The target is a START-like domain-containing protein with this sequence: MSDKKKFNLEYEIKSSPRILYSFISEANGLNQWFADKVVYRDQTFTFTWDDEEQKAKLLAAKENKFVRFRWLDDEPQYYFEMEIVQDELTNDVALNITDFATEDTIAERKLIWDNQIDYLFGVIGA

The starting binder is an antibody Fv with these heavy and light chains: VH: QVQLVQSGAEVKKPGASVKVSCKASGYNITYSYMNWVRQAPRQGLEWMGMINLKDGKTRYAQKFKDRVTMTRDTSTSTVYMELSSLRSEDTAVYYCARAINYNLLYKIDYWGQGTLVTVSS VL: DIVMTQTPLSLSVTPGQPASISCRSSESPVSSRRILNLYWYLHKPGQPPQLLIYLYVLRYSGVPDRFSGSGSGTDFTLKISRVEAEDVGVYYCMQKKKSLLTFGGGTKVEIK

Predicted starting complex, target first:
């Protein structure tokens, strides 16, 4: 039985919510940073990294706000989510990540997220 | 509780084949890879290939691709490596080693005890 | 194939002193999305190899904090802040790129 814990990460990003949403919600956008190849069909994203596929079901999305996914290989209670928030006073945009990992693997998951988000920064010019 | 238990030592003549088994327990093997790594006397570790235990797809190091076959039997949780056309240079300890591949992470963390294969004329 | 070159080939270290092992790859081992699949293993005689470091910097469960990994580009380092008798063995770097794995040639660490 898996005992994954929920954890959260936050990344400040120089982008409008609309542009950021296109990069986190669409196959063409995700293809530019998240995976080598992305195909979307029937509410399922197929991501390819280094010739290996991993599939995630799209659970929920709200335009310019968030997208939530579940890896098909995970138990149904686990998911990952990317949420866009904008500070009303500064107009700073943040990308909030919710994910799940066992307590002893949270550090490795954070390192992977850090590297992927760094790639996103490079792609969108942040 | 992850365990990888390999078959026993073998002695073979040049030109023969050897098939080493690796029985896995303590986890769901269908979301893992099994790697095979060998070490000849006074030599370093040498990766031979891997098999995806979900679908049986293999990747072999170029040096071995014409002589190695990796298979699995999911009903017995057992992985096999067969090396053909043996030469004296194939004398080595052969290890199976599990990897979990999860969202870009590939981590070989558990190893079998090793199987000595001796090829002697 | 990526070639991994380790230096030195051997080290003789006074107990309690630091040790440093270098690993150089013939091309960047950065895989998809800038993940550095760079690993360090210790192989003691009579035992299977054991994982020390993965993702070039993370210690595997149970590995003492005297072990640390670092690096960038094609140059990677394993450091042992204070070598102990149990650290004797051969250290290997390893990389994974496009489902192909390559070990370095090894660095033997001995106590003098």

Residues are numbered sequentially along each chain, not by an antibody scheme, and those without a heavy-chain or light-chain label belong to the target. All structures and binding effects are computed rather than measured, and may be mistaken.

The site combines a helical face, running from Glu108 to Tyr119, with strands bearing Trp49, Gln54 and Trp71. Acidic residues, including Asp36, Glu52 and Asp73, accompany these aromatic and aliphatic surfaces. In the starting design, CDR-H3 reaches both the strands and the helix, while CDR-H1 and CDR-H2 meet Asp73. CDR-L1 lies against Asp36 and Tyr119, and CDR-L2 covers Glu108 and Leu111.

The light-chain edit S31R, in CDR-L1, ranks about level with the starting design. Light-chain Ser31 only grazes Asp50, and the arginine finds no lasting partner despite the nearby negative charge. Elsewhere, heavy-chain Asn101 gains hydrogen bonds to Glu52 and Gln54, while light-chain Arg33 loses its salt bridge with Asp36. The starting sequence remains the working design.

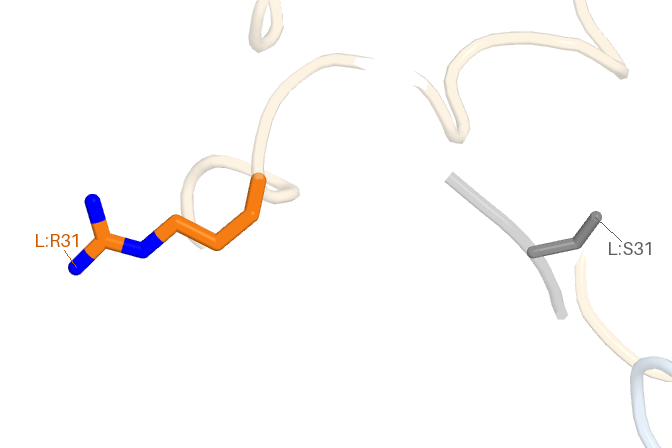
Light-chain S31R is shown with the old binder laid onto the new pose, the old side chain gray and the new one orange; target residues, blue in close-ups, are too distant to be drawn here. Dashes in these pictures mark polar contacts in a single prediction; the text follows the consensus of the predictions, so the two can differ.

With heavy-chain Y102H/N103M, in CDR-H3, the variant ranks far higher and becomes the working design. Heavy-chain Asn103 rests against Trp71 and Arg109, whereas the methionine reaches a hydrophobic cluster of Phe34, Trp49, Trp71 and Ile112 and preserves the backbone hydrogen bond to Gln54. Heavy-chain His102 keeps the tyrosine's contact with Arg109 and adds Trp71. A flexible, nonpolar side chain plausibly suits this cluster better than an amide, although the gain cannot be divided between the two edits.

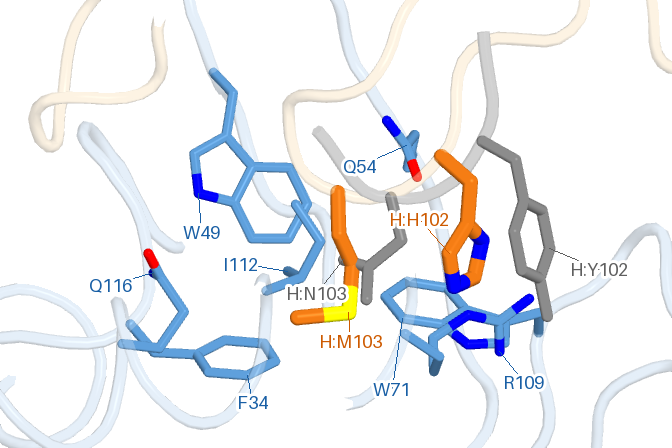
Heavy-chain Y102H/N103M is shown with target Phe34, Trp49, Gln54, Trp71, Arg109 and Ile112.

Light-chain S61L, in CDR-L2, leaves the ranking essentially unchanged and is not kept. The serine's hydrogen bond to Asp104 gives way to leucine packing against the same residue, and heavy-chain Arg59 gains a hydrogen bond to the Asp51 backbone. The exchange appears to offer no net advantage.

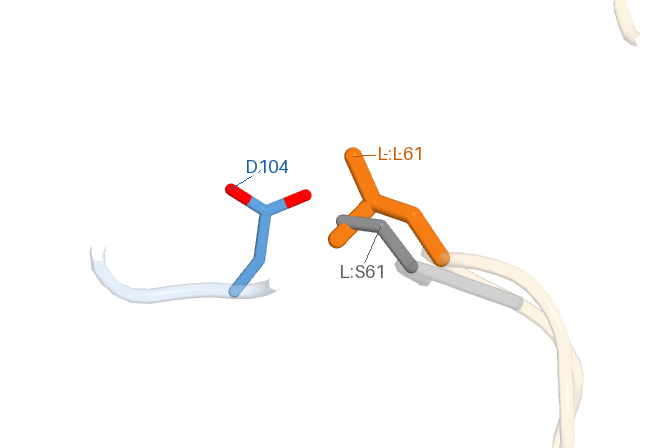
Light-chain S61L is shown beside target Asp104.

Heavy-chain N101F, in CDR-H3, ranks higher and is carried forward. The asparagine only brushes Glu52 and Gln54, but the phenylalanine lies against Trp49 and Glu52. Its neighbour, heavy-chain His102, now touches and hydrogen-bonds to Gln54, and heavy-chain Tyr31 gains contact with Leu72. The larger ring probably fills space over the target's strands and may also help seat the adjacent histidine.

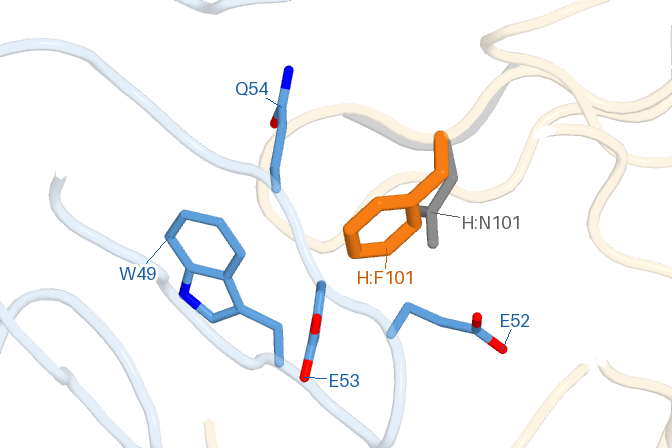
Heavy-chain N101F is shown with target Trp49, Glu52, Glu53 and Gln54.

Combining heavy-chain Y31K/L105V with light-chain V57F gives a higher-ranking variant, and all three edits enter the working design. In CDR-H1, heavy-chain Tyr31 lies against Leu72 and Asp73; the lysine stays on Asp73, hydrogen-bonds to its backbone and forms a salt bridge with Glu75, as suits an acidic loop. In CDR-H3, heavy-chain Val105 adds Ile112 to the leucine's contact with Glu108. In CDR-L2, light-chain Phe57 reaches Leu111, where the valine has no stable contact. Any of these changes could contribute, as could new CDR-L1 hydrogen bonds to Asp50 and Asn115.

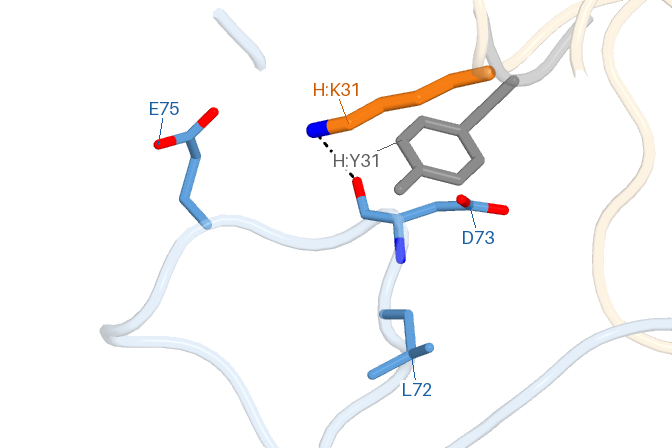
Heavy-chain Y31K is shown with target Leu72, Asp73 and Glu75.

The CDR-H3 edit heavy-chain L104G ranks higher and is retained. The leucine contacts Trp49, Ile112 and Gln116, while the glycine scarcely reaches Trp49, so the local contacts do not explain the gain. Among the shifts elsewhere, heavy-chain Phe101 gains Gln54, light-chain Ser32 moves a backbone hydrogen bond from Asp50 to Tyr119, and light-chain Arg33 bonds to the Asn31 backbone. Glycine may relieve crowding or permit a backbone shape that lets the surrounding loops settle.

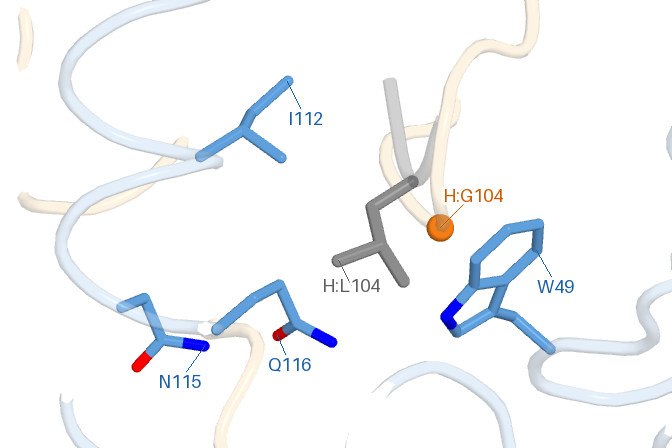
Heavy-chain L104G is shown with target Trp49, Ile112, Asn115 and Gln116.

A variant joining heavy-chain H102F to light-chain S31N/Y56H ranks far lower and is discarded. Heavy-chain His102 hydrogen-bonds to Gln54 and Arg109; the phenylalanine touches both, along with Trp71 and Ile112, but its ring cannot make those bonds. In CDR-L2, light-chain Tyr56 rests on Asn115 and hydrogen-bonds to it, whereas the histidine has no persistent contact. Light-chain Asn31, like the serine, only skims Asp50. The loss of polar contacts on both chains is a likely cause, but this variant alone cannot apportion it.

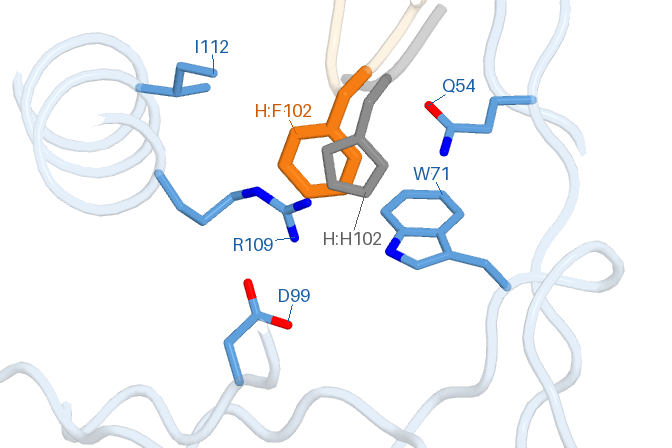
Heavy-chain H102F is shown in the combined variant with target Gln54, Trp71, Asp99, Arg109 and Ile112.

On its own, heavy-chain H102F ranks lower, so the histidine stays. Packing against Trp71 and Arg109 survives, but the hydrogen bonds to Gln54 and Arg109 again disappear, and heavy-chain Phe101 loses contact with Glu53 and Gln54. The position therefore seems to benefit from histidine's ring nitrogens as well as its flat shape. The drop is smaller than in the combined variant, suggesting that one or both light-chain edits add a penalty there.

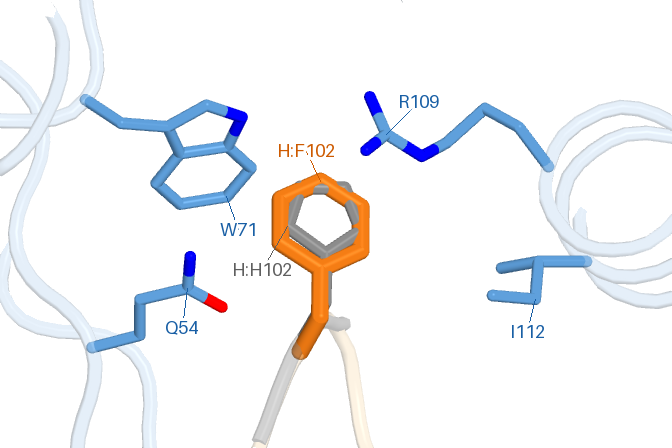
Heavy-chain H102F alone is shown with target Gln54, Trp71 and Arg109.

Restoring leucine through heavy-chain V105L makes little difference to the ranking, and the working design keeps valine. Both side chains touch Ile112, and the leucine also reaches Glu108, while several CDR-L1 contacts rearrange. Either aliphatic residue appears acceptable. This hints that the earlier three-edit gain owes more to its other edits, although the neighbouring residue has since become glycine.

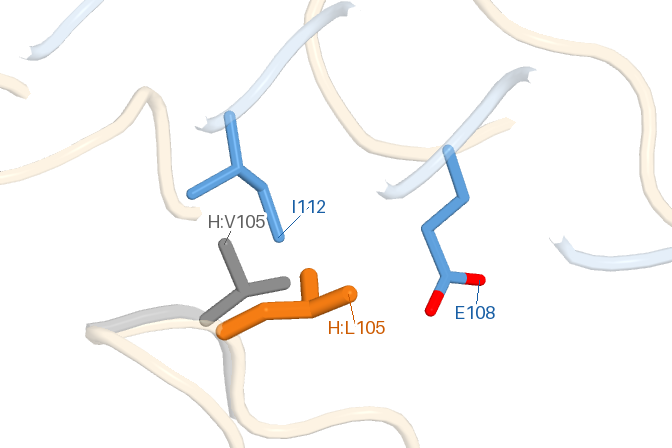
Heavy-chain V105L is shown with target Glu108 and Ile112.

Light-chain L55R, in CDR-L2, ranks lower and is dropped. The leucine sits against Glu108 and Leu111 on the helix. The arginine gives up that packing, forms no salt bridge with Glu108 and only grazes Asn115, while light-chain Arg33 loses its packing against Trp33 and Ala35. This spot seems to favor a compact nonpolar side chain even with an acid close by.

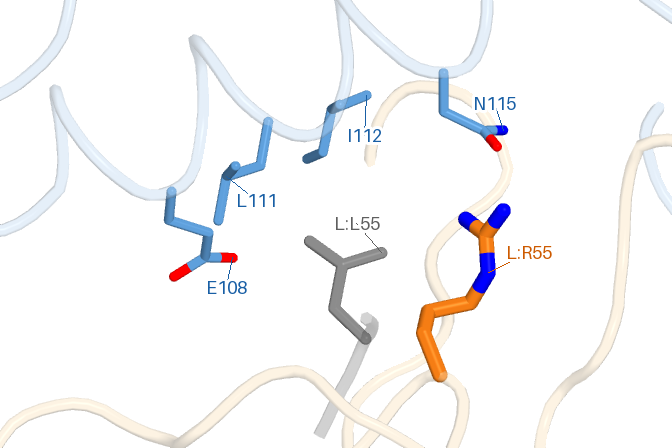
Light-chain L55R is shown with target Glu108, Leu111, Ile112 and Asn115.

The light-chain pair R34G/Y56G ranks on a par with the working design and is not adopted. In CDR-L1, light-chain Arg34 forms a salt bridge with Asp118 and leans on Tyr119; the glycine instead makes a backbone hydrogen bond to Tyr119. Light-chain Gly56 loses the tyrosine's contacts with Asn115, and light-chain Arg33 shifts from Trp33 to Trp49. Both removed side chains appear dispensable in this combination, so loss of the Asn115 contacts is not by itself a sufficient explanation for the large drop in the variant containing light-chain Y56H.

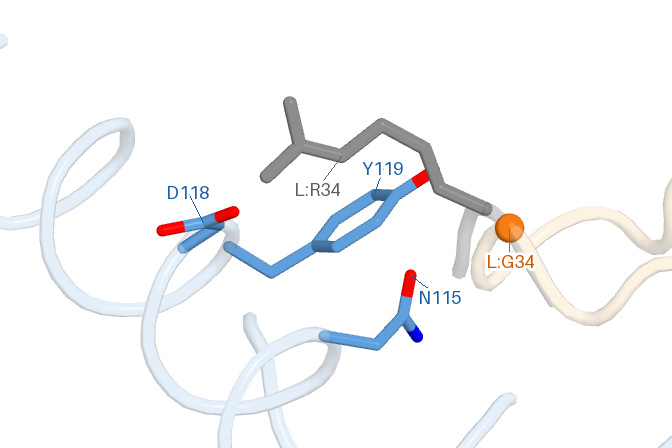
Light-chain R34G is shown in the paired variant with target Asn115, Asp118 and Tyr119.

Light-chain R34G alone also ranks about the same, and the arginine remains. The backbone hydrogen bond to Tyr119 again replaces the salt bridge and packing, with no changes elsewhere. Either that bond compensates, or the salt bridge contributes little, as is common for charge pairs exposed to water.

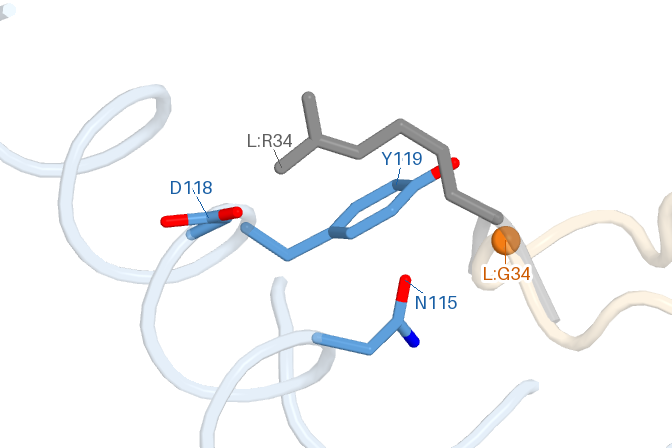
Light-chain R34G alone is shown with target Asn115, Asp118 and Tyr119.

Reversing a CDR-L3 charge with light-chain K96D leaves the rank about where it is, and the working design is unchanged. The lysine hydrogen-bonds to the Asp50 backbone and forms a salt bridge with Glu52, whereas the aspartate makes no lasting contact. New hydrogen bonds from light-chain Ser31 to Asp50 and from the light-chain Arg33 backbone to Trp49 may offset the loss.

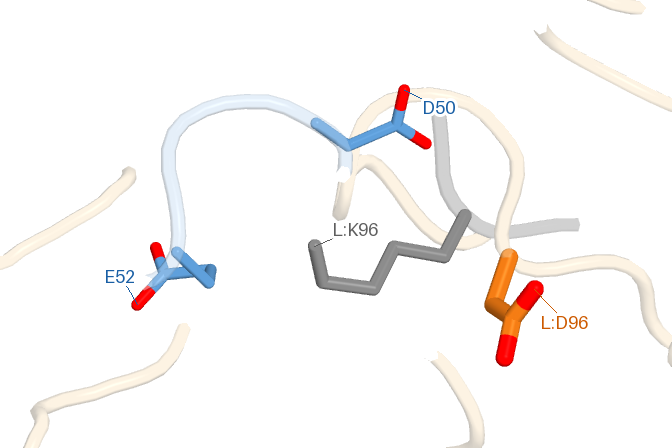
Light-chain K96D is shown with target Asp50 and Glu52.

The variant carrying heavy-chain G104M ranks lower, so the glycine is kept. Where glycine hardly meets the target, methionine contacts Trp49, Ile112 and Gln116, the same partners as the original leucine, and light-chain Arg33 loses its packing against Ala35. Both bulky residues thus touch more of the target yet rank below glycine, which supports the inference that this part of CDR-H3 needs room or backbone freedom.

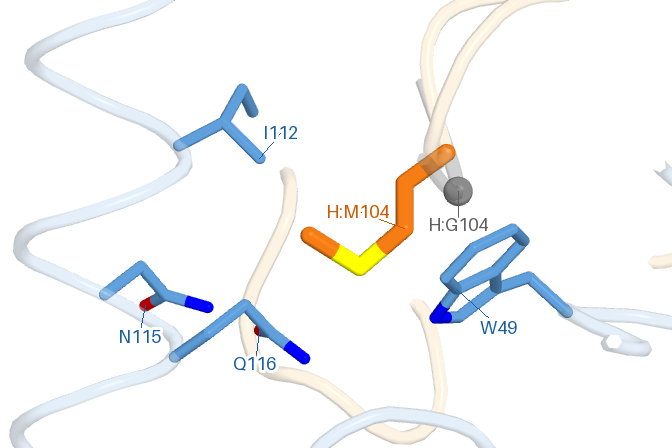
Heavy-chain G104M is shown with target Trp49, Ile112, Asn115 and Gln116.

The best design overall carries heavy-chain Y31K/N101F/Y102H/N103M/L104G/L105V and light-chain V57F. It ranks far higher than the start, and its interface is predicted with confidence. Its sequence is: VH: QVQLVQSGAEVKKPGASVKVSCKASGYNITKSYMNWVRQAPRQGLEWMGMINLKDGKTRYAQKFKDRVTMTRDTSTSTVYMELSSLRSEDTAVYYCARAIFHMGVYKIDYWGQGTLVTVSS VL: DIVMTQTPLSLSVTPGQPASISCRSSESPVSSRRILNLYWYLHKPGQPPQLLIYLYFLRYSGVPDRFSGSGSGTDFTLKISRVEAEDVGVYYCMQKKKSLLTFGGGTKVEIK

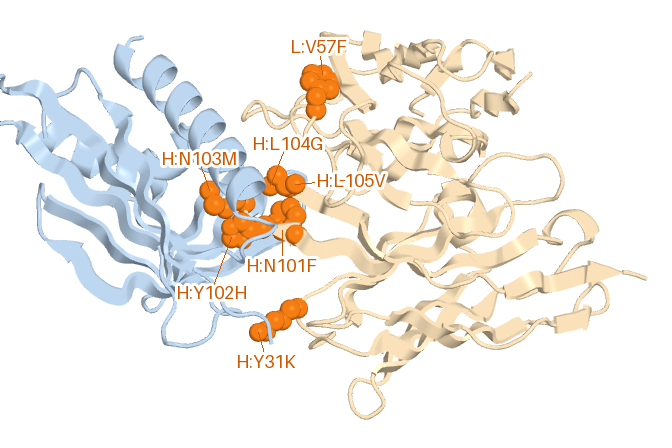
The whole final complex is shown with the target pale blue, the binder pale orange and the side chains that differ from the start as orange spheres.

The predictions favor an interface centred on CDR-H3. Heavy-chain position 101 suits an aromatic ring over Trp49 and Glu52, and heavy-chain 102 a histidine that hydrogen-bonds to Gln54 and Arg109. Heavy-chain 103 appears to suit a flexible hydrophobic side chain among Phe34, Trp49, Trp71, Ile112 and Trp113, though methionine is never tested alone. Glycine is preferred at heavy-chain 104, and either valine or leucine serves at heavy-chain 105.

Around this core, the predictions favor keeping light-chain Leu55 against the helix. Heavy-chain lysines meet Asp73 and Glu108, and light-chain Arg33 lies against Trp33 and Tyr119, but their individual contributions are untested. The salt bridges of light-chain Arg34 and light-chain Lys96 can each be lost with little predicted effect on binding. The changes to avoid are a purely nonpolar ring at heavy-chain 102, a bulky side chain at heavy-chain 104 and arginine at light-chain 55.